# A nanobody against a DUF2384 protein, residue by residue

A lone tryptophan marks this binding site, set in a helix of a DUF2384 domain-containing protein from Alphaproteobacteria. The binder is a nanobody, with the loops CDR1, CDR2 and CDR3. Every structure and every effect on binding here is computed, not measured.

Target sequence: MTETGLMVAEYALPEDDMVARAAALLGGPDVLDRDVRTRLGAHELLRAGLPVAALERVLSLTARDGPARLDEDEVLTRALGLSRRTYQRWKLRDGPVSADAGNRIWMLASLIAQAEDALGSRAAALEWFARPALALDGRTPLSLLETPAGQELVRQALIRIDQGVYT

Starting nanobody: QVQLVETGGGSVQAGDSLTLSCAASERISSFVLVGWYRQVPGKEREPVAALHIAKDRINYADSVEGRFTISRDNAKNTMYLRMSSLKPEDTAVYYCAALLFREGRPLQMYWGQGTQVTVSS

Folding the sequences together gives this model.
Amino acid sequence: MTETGLMVAEYALPEDDMVARAAALLGGPDVLDRDVRTRLGAHELLRAGLPVAALERVLSLTARDGPARLDEDEVLTRALGLSRRTYQRWKLRDGPVSADAGNRIWMLASLIAQAEDALGSRAAALEWFARPALALDGRTPLSLLETPAGQELVRQALIRIDQGVYT
Amino acid sequence: QVQLVETGGGSVQAGDSLTLSCAASERISSFVLVGWYRQVPGKEREPVAALHIAKDRINYADSVEGRFTISRDNAKNTMYLRMSSLKPEDTAVYYCAALLFREGRPLQMYWGQGTQVTVSS
């Protein structure tokens, strides 16, 4: 496995466009106080803790006008595992969200970025999350985000769309 | 309702070329994905070639890469699969497929009825 050691840090972890897009959805350097472009950078961001402003940014994306809008309460509870009360409490204090919430916020931003890329627009991505999908047993992608197993189903569906093997 | 109609199938000899066409009732530019799948009786339908519309990116199954070419003509709402160096293993029913949003419907795949390609040794 020293032979896999050629995968050492000297090859530099490459910039990842999807990571950069997810970070931008959370507000970019102005909100995150760092320029996140690599998976390692995202790891360090999440270890340091996400500001509540990043949560506010992702929620604002989902509340846009039109048929592609996601319901804010549904996003909070299903994707983020948060009550409205917890969200309001964090808005009032000056500090990061919990580690678990930060991980879920990152997961949601990452999946939105992946869906934008696979489906061609923000509007198409949000509509896909909101509507039942036959490939997902008639469930909405948003509803599956409650669990890691459901999150993986959503991720795989987007990969299948991107690779042209969606059914 | 989305209609996809395949034409161009037939019987040919190993080494020959054949081009399949798929006429769509919707503008191809509005699709997320268009592609060709094939099915041998008793086996699952498998992807052959796919074109991601927004990215203009093509993916081929390993078994056909270098021999098959997917293309499109947006003005005619038609997708093509040019198959060269055909092998008996390429014998199958070939389906055109498109992935798109329709008003009031979720994102889903729409399929043609299929066209038979038979390659004799």
């Amino acid at each position: 496995m020293t032979e896999t050691g050629l995968m050492v840090a000297e090859y530099a972890l490459p910039e990842d466009d999807m990571v950069a897009r997810a970070a931008a959805l959370l507000g970019g350097p102005d909100v995150l106080d760092r320029d996140v472009r690599t998976r390692l950078g995202a790891h360090e961001l999440l270890r340091a803790g996400l500001p509540v402003a990043a949560l506010e940014r992702v929620l604002s994306l989902t509340a846009r006008d039109g048929p592609a809008r996601l319901d804010e309460d549904e996003v909070l509870t299903r994707a983020l595992g948060l009550s409205r009360r917890t969200y309001q409490r964090w808005k009032l204090r000056d500090g990061p969200v919990s580690a678990d919430a930060g991980n879920r916020i990152w997961m949601l931003a990452s999946l939105i970025a992946q869906a934008e890329d696979a489906l061609g627009s923000r509007a198409a991505a949000l509509e896909w999350f909101a509507r039942p999908a036959l490939a997902l047993d008639g469930r909405t992608p948003l509803s599956l985000l409650e669990t890691p197993a459901g999150q993986e189903l959503v991720r795989q569906a987007l990969i299948r769309i991107d690779q042209g093997v969606y059914t | 309702q989305v209609q996809l109609v395949e034409t161009g199938g037939g019987s040919v000899q190993a080494g020959d070329s054949l081009t399949l066409s798929c006429a769509a009732s919707e503008r191809i530019s509005s699709f997320v994905l268009v592609g060709w799948y094939r099915q041998v009786p008793g086996k699952e339908r498998e992807p052959v070639a796919a074109l991601h519309i927004a990215k203009d990116r093509i993916n081929y199954a390993d078994s056909v890469e270098g021999r098959f070419t997917i293309s499109r003509d947006n003005a005619k709402n038609t997708m093509y699969l040019r198959m060269s160096s055909l092998k008996p293993e390429d014998t199958a029913v070939y389906y055109c497929a498109a992935l798109l949003f329709r008003e009031g419907r979720p994102l889903q795949m729409y399929w043609g009825q299929g066209t038979q390609v038979t390659v004799s040794s």

Numbering runs sequentially along each chain, without an antibody scheme. At the start, CDR3 lies against the target's W128 and its neighbours, and CDR2 faces the target's acidic D117 and D162. CDR1 meets the target's L119 and G164, while the framework reaches its C-terminal tail.

## CDR1 and CDR3 at the nonpolar patch

Q: What does the polar replacement V32Q do in CDR1?

A: The design ranks worse than the start. Glutamine touches the target's L119, as valine does, but the binder's M109 loses the target's Y166, and new contacts elsewhere do not compensate. An amide is probably a poorer partner for leucine than compact, nonpolar valine.

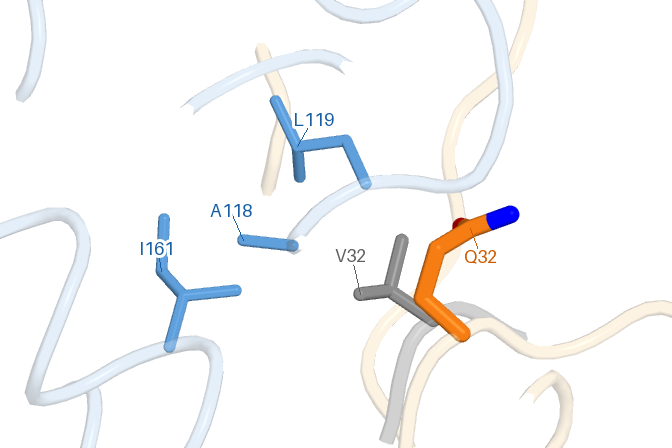
V32Q, with the old side chain in gray, the new one in orange, and the target's A118, L119 and I161 in blue. Each close-up shows one of several predicted models, with close polar atoms joined by dashes; the text follows the consensus of the predictions, so the two can differ.

Q: How does L99P fare in CDR3?

A: It ranks far worse. Leucine rests against the target's I161 and Y166, whereas the proline variant cannot be placed reliably on the target. Proline restricts the backbone and lacks an amide hydrogen, so it may distort the base of the loop.

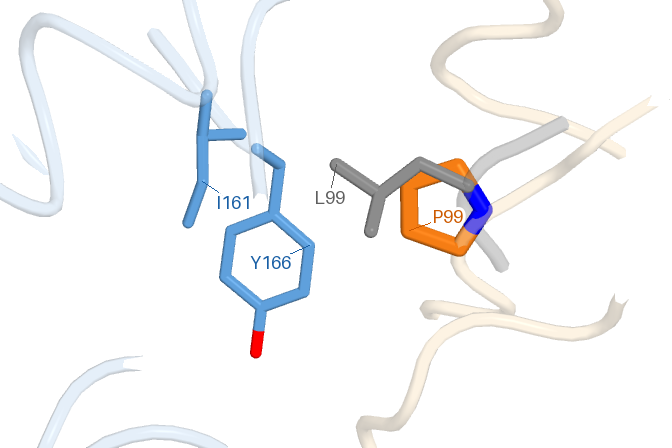
L99P beside the target's I161 and Y166.

Q: What happens when F101V removes an aromatic ring from CDR3?

A: Predicted binding is essentially unchanged, and phenylalanine stays. The ring spans the target's A124, E127 and W128, while valine reaches only A124. The ring's extra reach apparently adds little in this design.

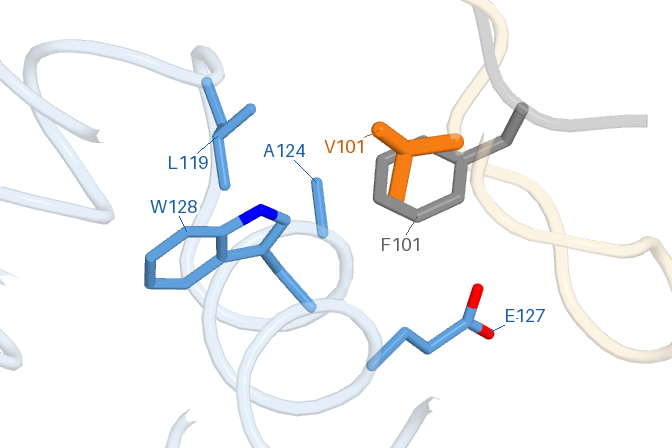
F101V with the target's L119, A124, E127 and W128.

Q: And when L99Y adds a ring nearby?

A: The modelled interaction gets weaker, so the start remains the best design so far. Tyrosine keeps leucine's contacts with the target's I161 and Y166 and adds L119, but the nanobody shifts on the target. Making room for the ring may spoil the overall fit.

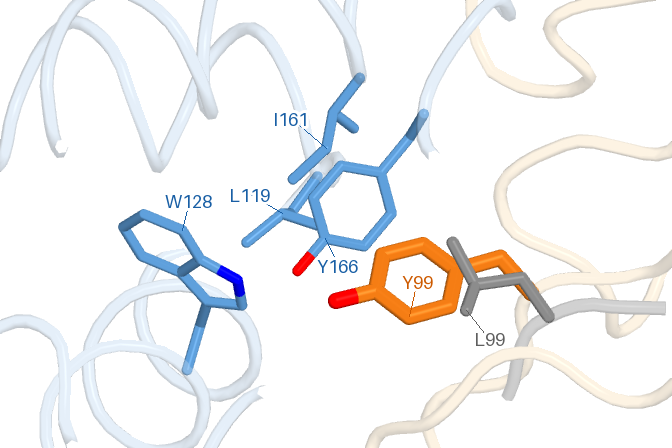
L99Y among the target's L119, W128, I161 and Y166.

## The middle of CDR3

Q: What comes of trading arginine for glycine in R102G?

A: Predicted binding is improved, and R102G is carried forward. Arginine has no stable partner on the target, and glycine only grazes the target's E127. However, the backbone of the binder's E103 now hydrogen-bonds to E127, and its F101 reaches the target's L119 and R131, although some contacts with the target's tail disappear. Glycine's flexibility may let the loop settle closer.

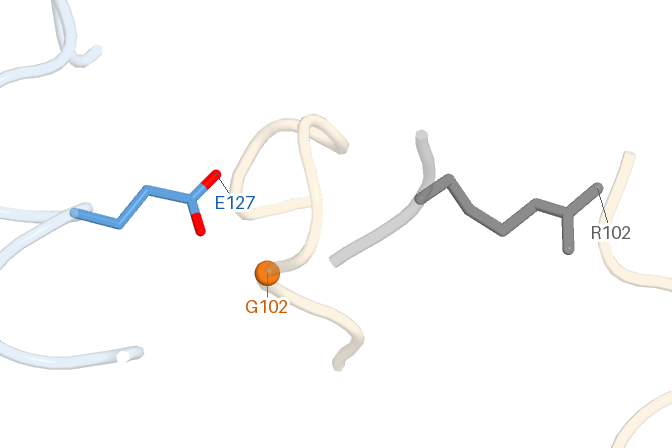
R102G near the target's E127, with the old binder laid onto the new pose.

Q: How does the loop respond to G104Y?

A: Predicted affinity is lower than with R102G alone. The glycine backbone hydrogen-bonds to the target's E127 and R131, whereas tyrosine finds no lasting contact, and the binder's E103 loses its bond too. This turn probably needs a shape that glycine adopts more easily.

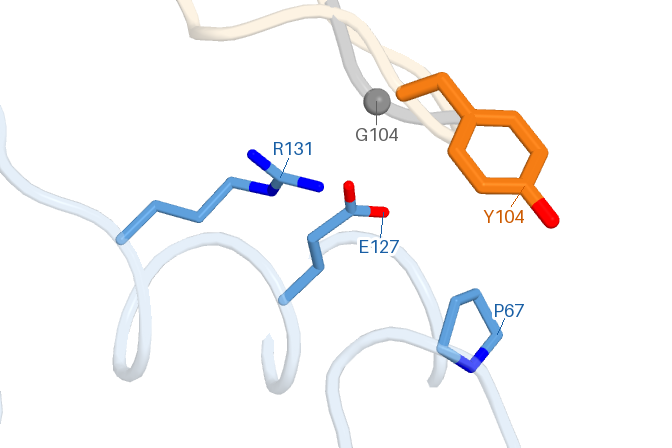
G104Y with the target's P67, E127 and R131.

## CDR1 where the target's helix meets its tail

Q: What is the effect of L33N, which swaps leucine for an amide?

A: The design ranks better, making L33N/R102G the best design so far. Leucine leans on the target's G164, while asparagine hydrogen-bonds to the backbone of the target's I161. Carbonyls near a helix end often lack partners, which may explain why a donor suits this spot. The binder's H52 and L99 also settle against the target's D162 and I161, respectively.

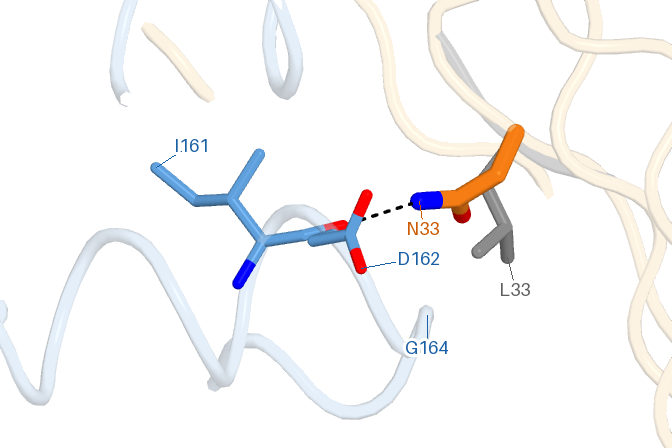
L33N beside the target's I161, D162 and G164, with the old binder laid onto the new pose.

Q: What if N33G takes that side chain away?

A: This variant is expected to be a much weaker binder. The bond to the target's I161 disappears, and glycine merely brushes its G164. The binder's Y37 also loses its hydrogen bond to G164, suggesting that asparagine helps hold the surrounding interface in place.

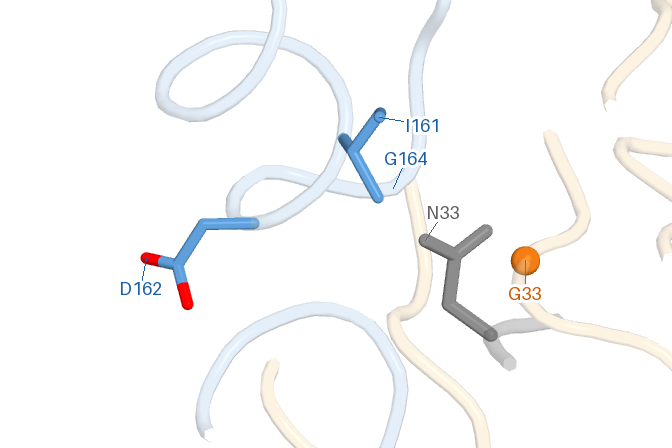
N33G with the target's I161, D162 and G164.

Q: How does the similarly shaped aspartate of N33D compare?

A: It ranks worse, so asparagine stays. Aspartate sits against the target's G164 without bonding to I161. A charged carboxylate cannot donate a hydrogen bond to a carbonyl, which supports the idea that asparagine's donor matters as well as its shape.

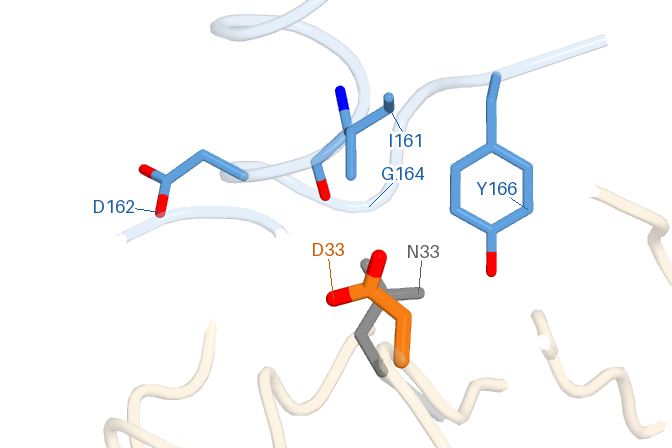
N33D near the target's I161, D162, G164 and Y166.

## Around the target's I161 and L119

Q: What does the larger side chain of L107W bring to CDR3?

A: Predicted binding is sharply reduced. In the best design so far, leucine lies against the target's I161 and Y166. Tryptophan keeps these and adds the target's W128 and A133, so the contacts alone do not explain the drop. Its bulk may strain the loop.

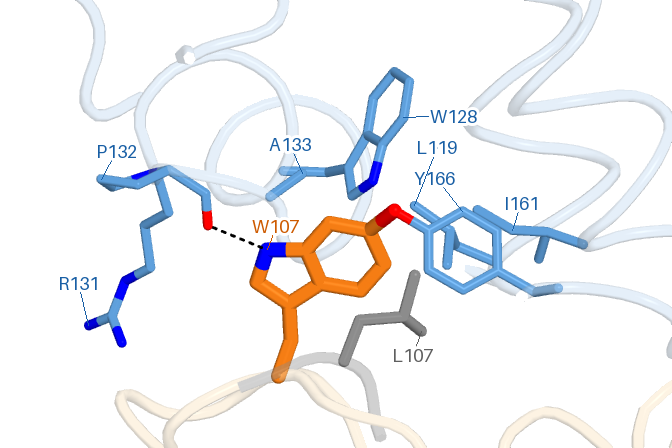
L107W amid target residues including W128, A133, I161 and Y166.

Q: What about V32M, a longer nonpolar residue in CDR1?

A: The modelled interaction gets much weaker. Methionine meets the target's L119 just as valine does, but the binder's E103 and G104 lose their backbone bonds to the target's E127. Since glutamine also ranks worse here, length or branching may matter more than polarity.

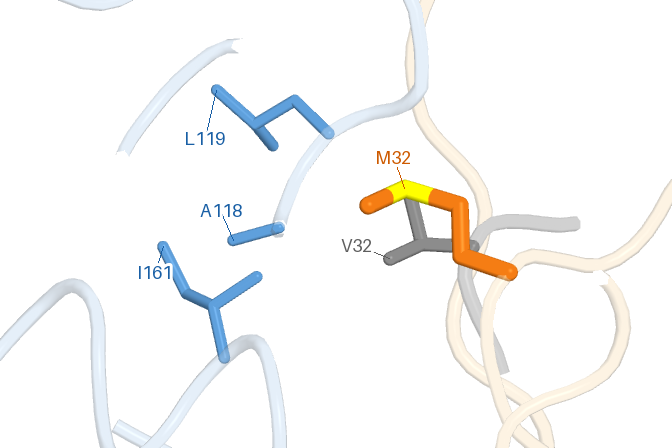
V32M beside the target's A118, L119 and I161.

## CDR2 and the acidic patch

Q: What follows when R57H replaces a charged arginine?

A: The design ranks about the same, and arginine is kept. Arginine forms a salt bridge with the target's D162 and bonds to its backbone, while histidine makes no persistent contact. Such polar pairings may gain little over contact with water.

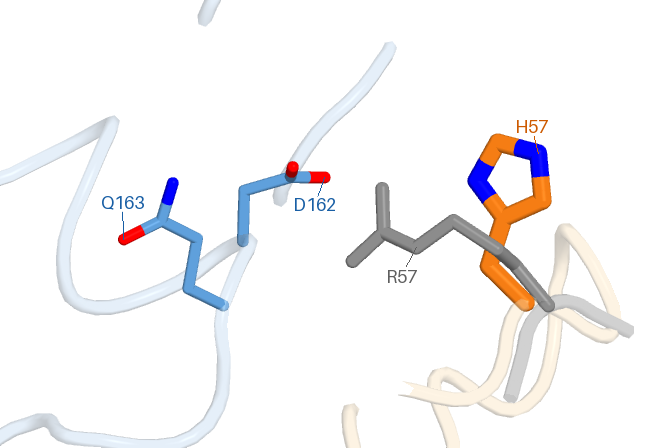
R57H with the target's D162 and Q163.

Q: How does the neighbouring replacement K55T turn out?

A: Predicted affinity hardly moves, and lysine stays. Lysine forms salt bridges with the target's D117 and D162, which threonine only skims. The binder's R57 picks up a bridge to D117, so these basic residues may cover for each other.

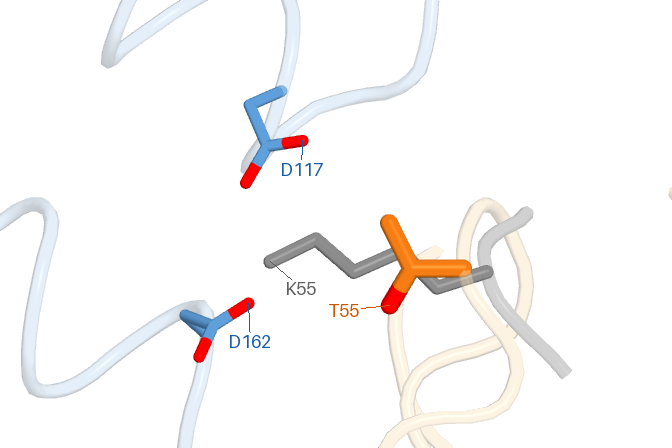
K55T facing the target's D117 and D162.

## CDR3 along the target's E127 and R131

Q: What difference does the added hydroxyl of F101Y make?

A: Predicted binding is reduced. Tyrosine hydrogen-bonds to the backbone of the target's E127 and W128 but gives up phenylalanine's contacts with L119 and R131. The binder's E103 and G104 also lose their bonds to E127. Given the earlier tolerance of valine, the likely cost is the hydroxyl rearranging the loop's hydrogen bonds.

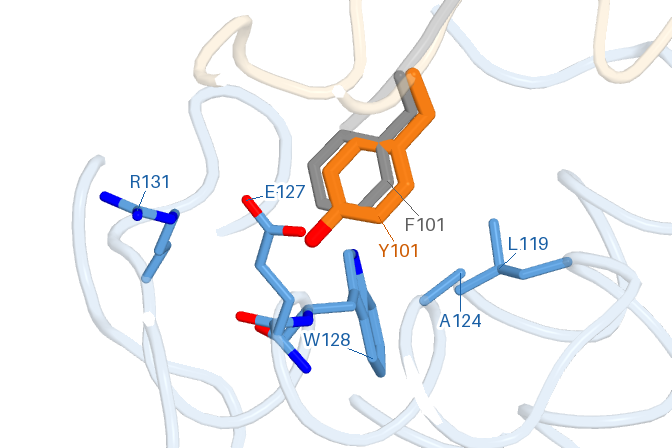
F101Y among the target's L119, A124, E127, W128 and R131.

Q: What happens when R105M removes a charge from CDR3?

A: Predicted affinity is higher, and the replacement is kept. Arginine lightly touches the target's E127 and R131, and methionine only brushes R131. The binder's L107 gains the target's L119 and W128, while the binder's F101 and E103 give up some contacts. Less repulsion from the positive R131 is plausible, though the contacts do not settle the cause.

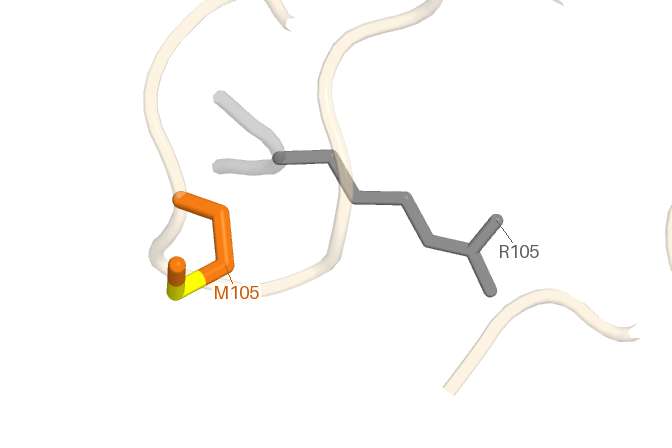
R105M, with no target residue close enough to be drawn.

## The whole interface

The best design overall is L33N/R102G/R105M, which ranks far better than the start and has a confidently predicted interface.

Final nanobody: QVQLVETGGGSVQAGDSLTLSCAASERISSFVNVGWYRQVPGKEREPVAALHIAKDRINYADSVEGRFTISRDNAKNTMYLRMSSLKPEDTAVYYCAALLFGEGMPLQMYWGQGTQVTVSS

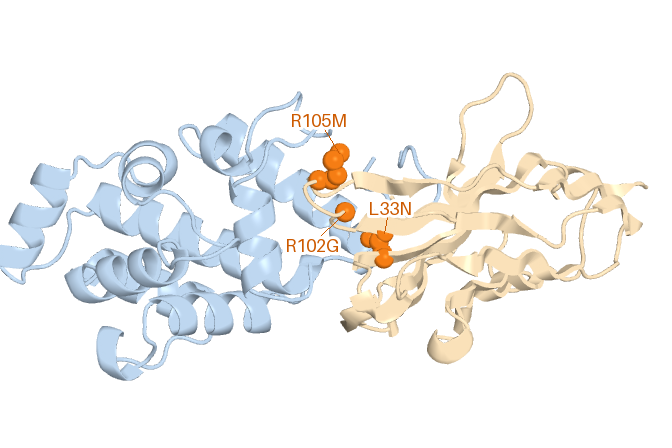
The final complex, with the target in pale blue, the binder in pale orange and the side chains that differ from the start as orange spheres.

The predictions favor modestly sized nonpolar side chains against the target's L119, W128, I161 and Y166: the binder's V32, L99 and L107. At binder position 33 they favor asparagine, a short donor for the target's I161 backbone, with the framework's Y37 bonding to the target's G164 nearby.

In CDR3, they favor glycine at 102 and 104, uncharged methionine at 105, and a nonpolar residue at 101. The binder's K55 and R57 complement the acidic patch, although either can be replaced alone with little predicted effect.

The choices to avoid, by these predictions, are longer side chains at binder position 32, glycine or aspartate at 33, proline at 99, tryptophan at 107, and tyrosine at 99, 101 or 104.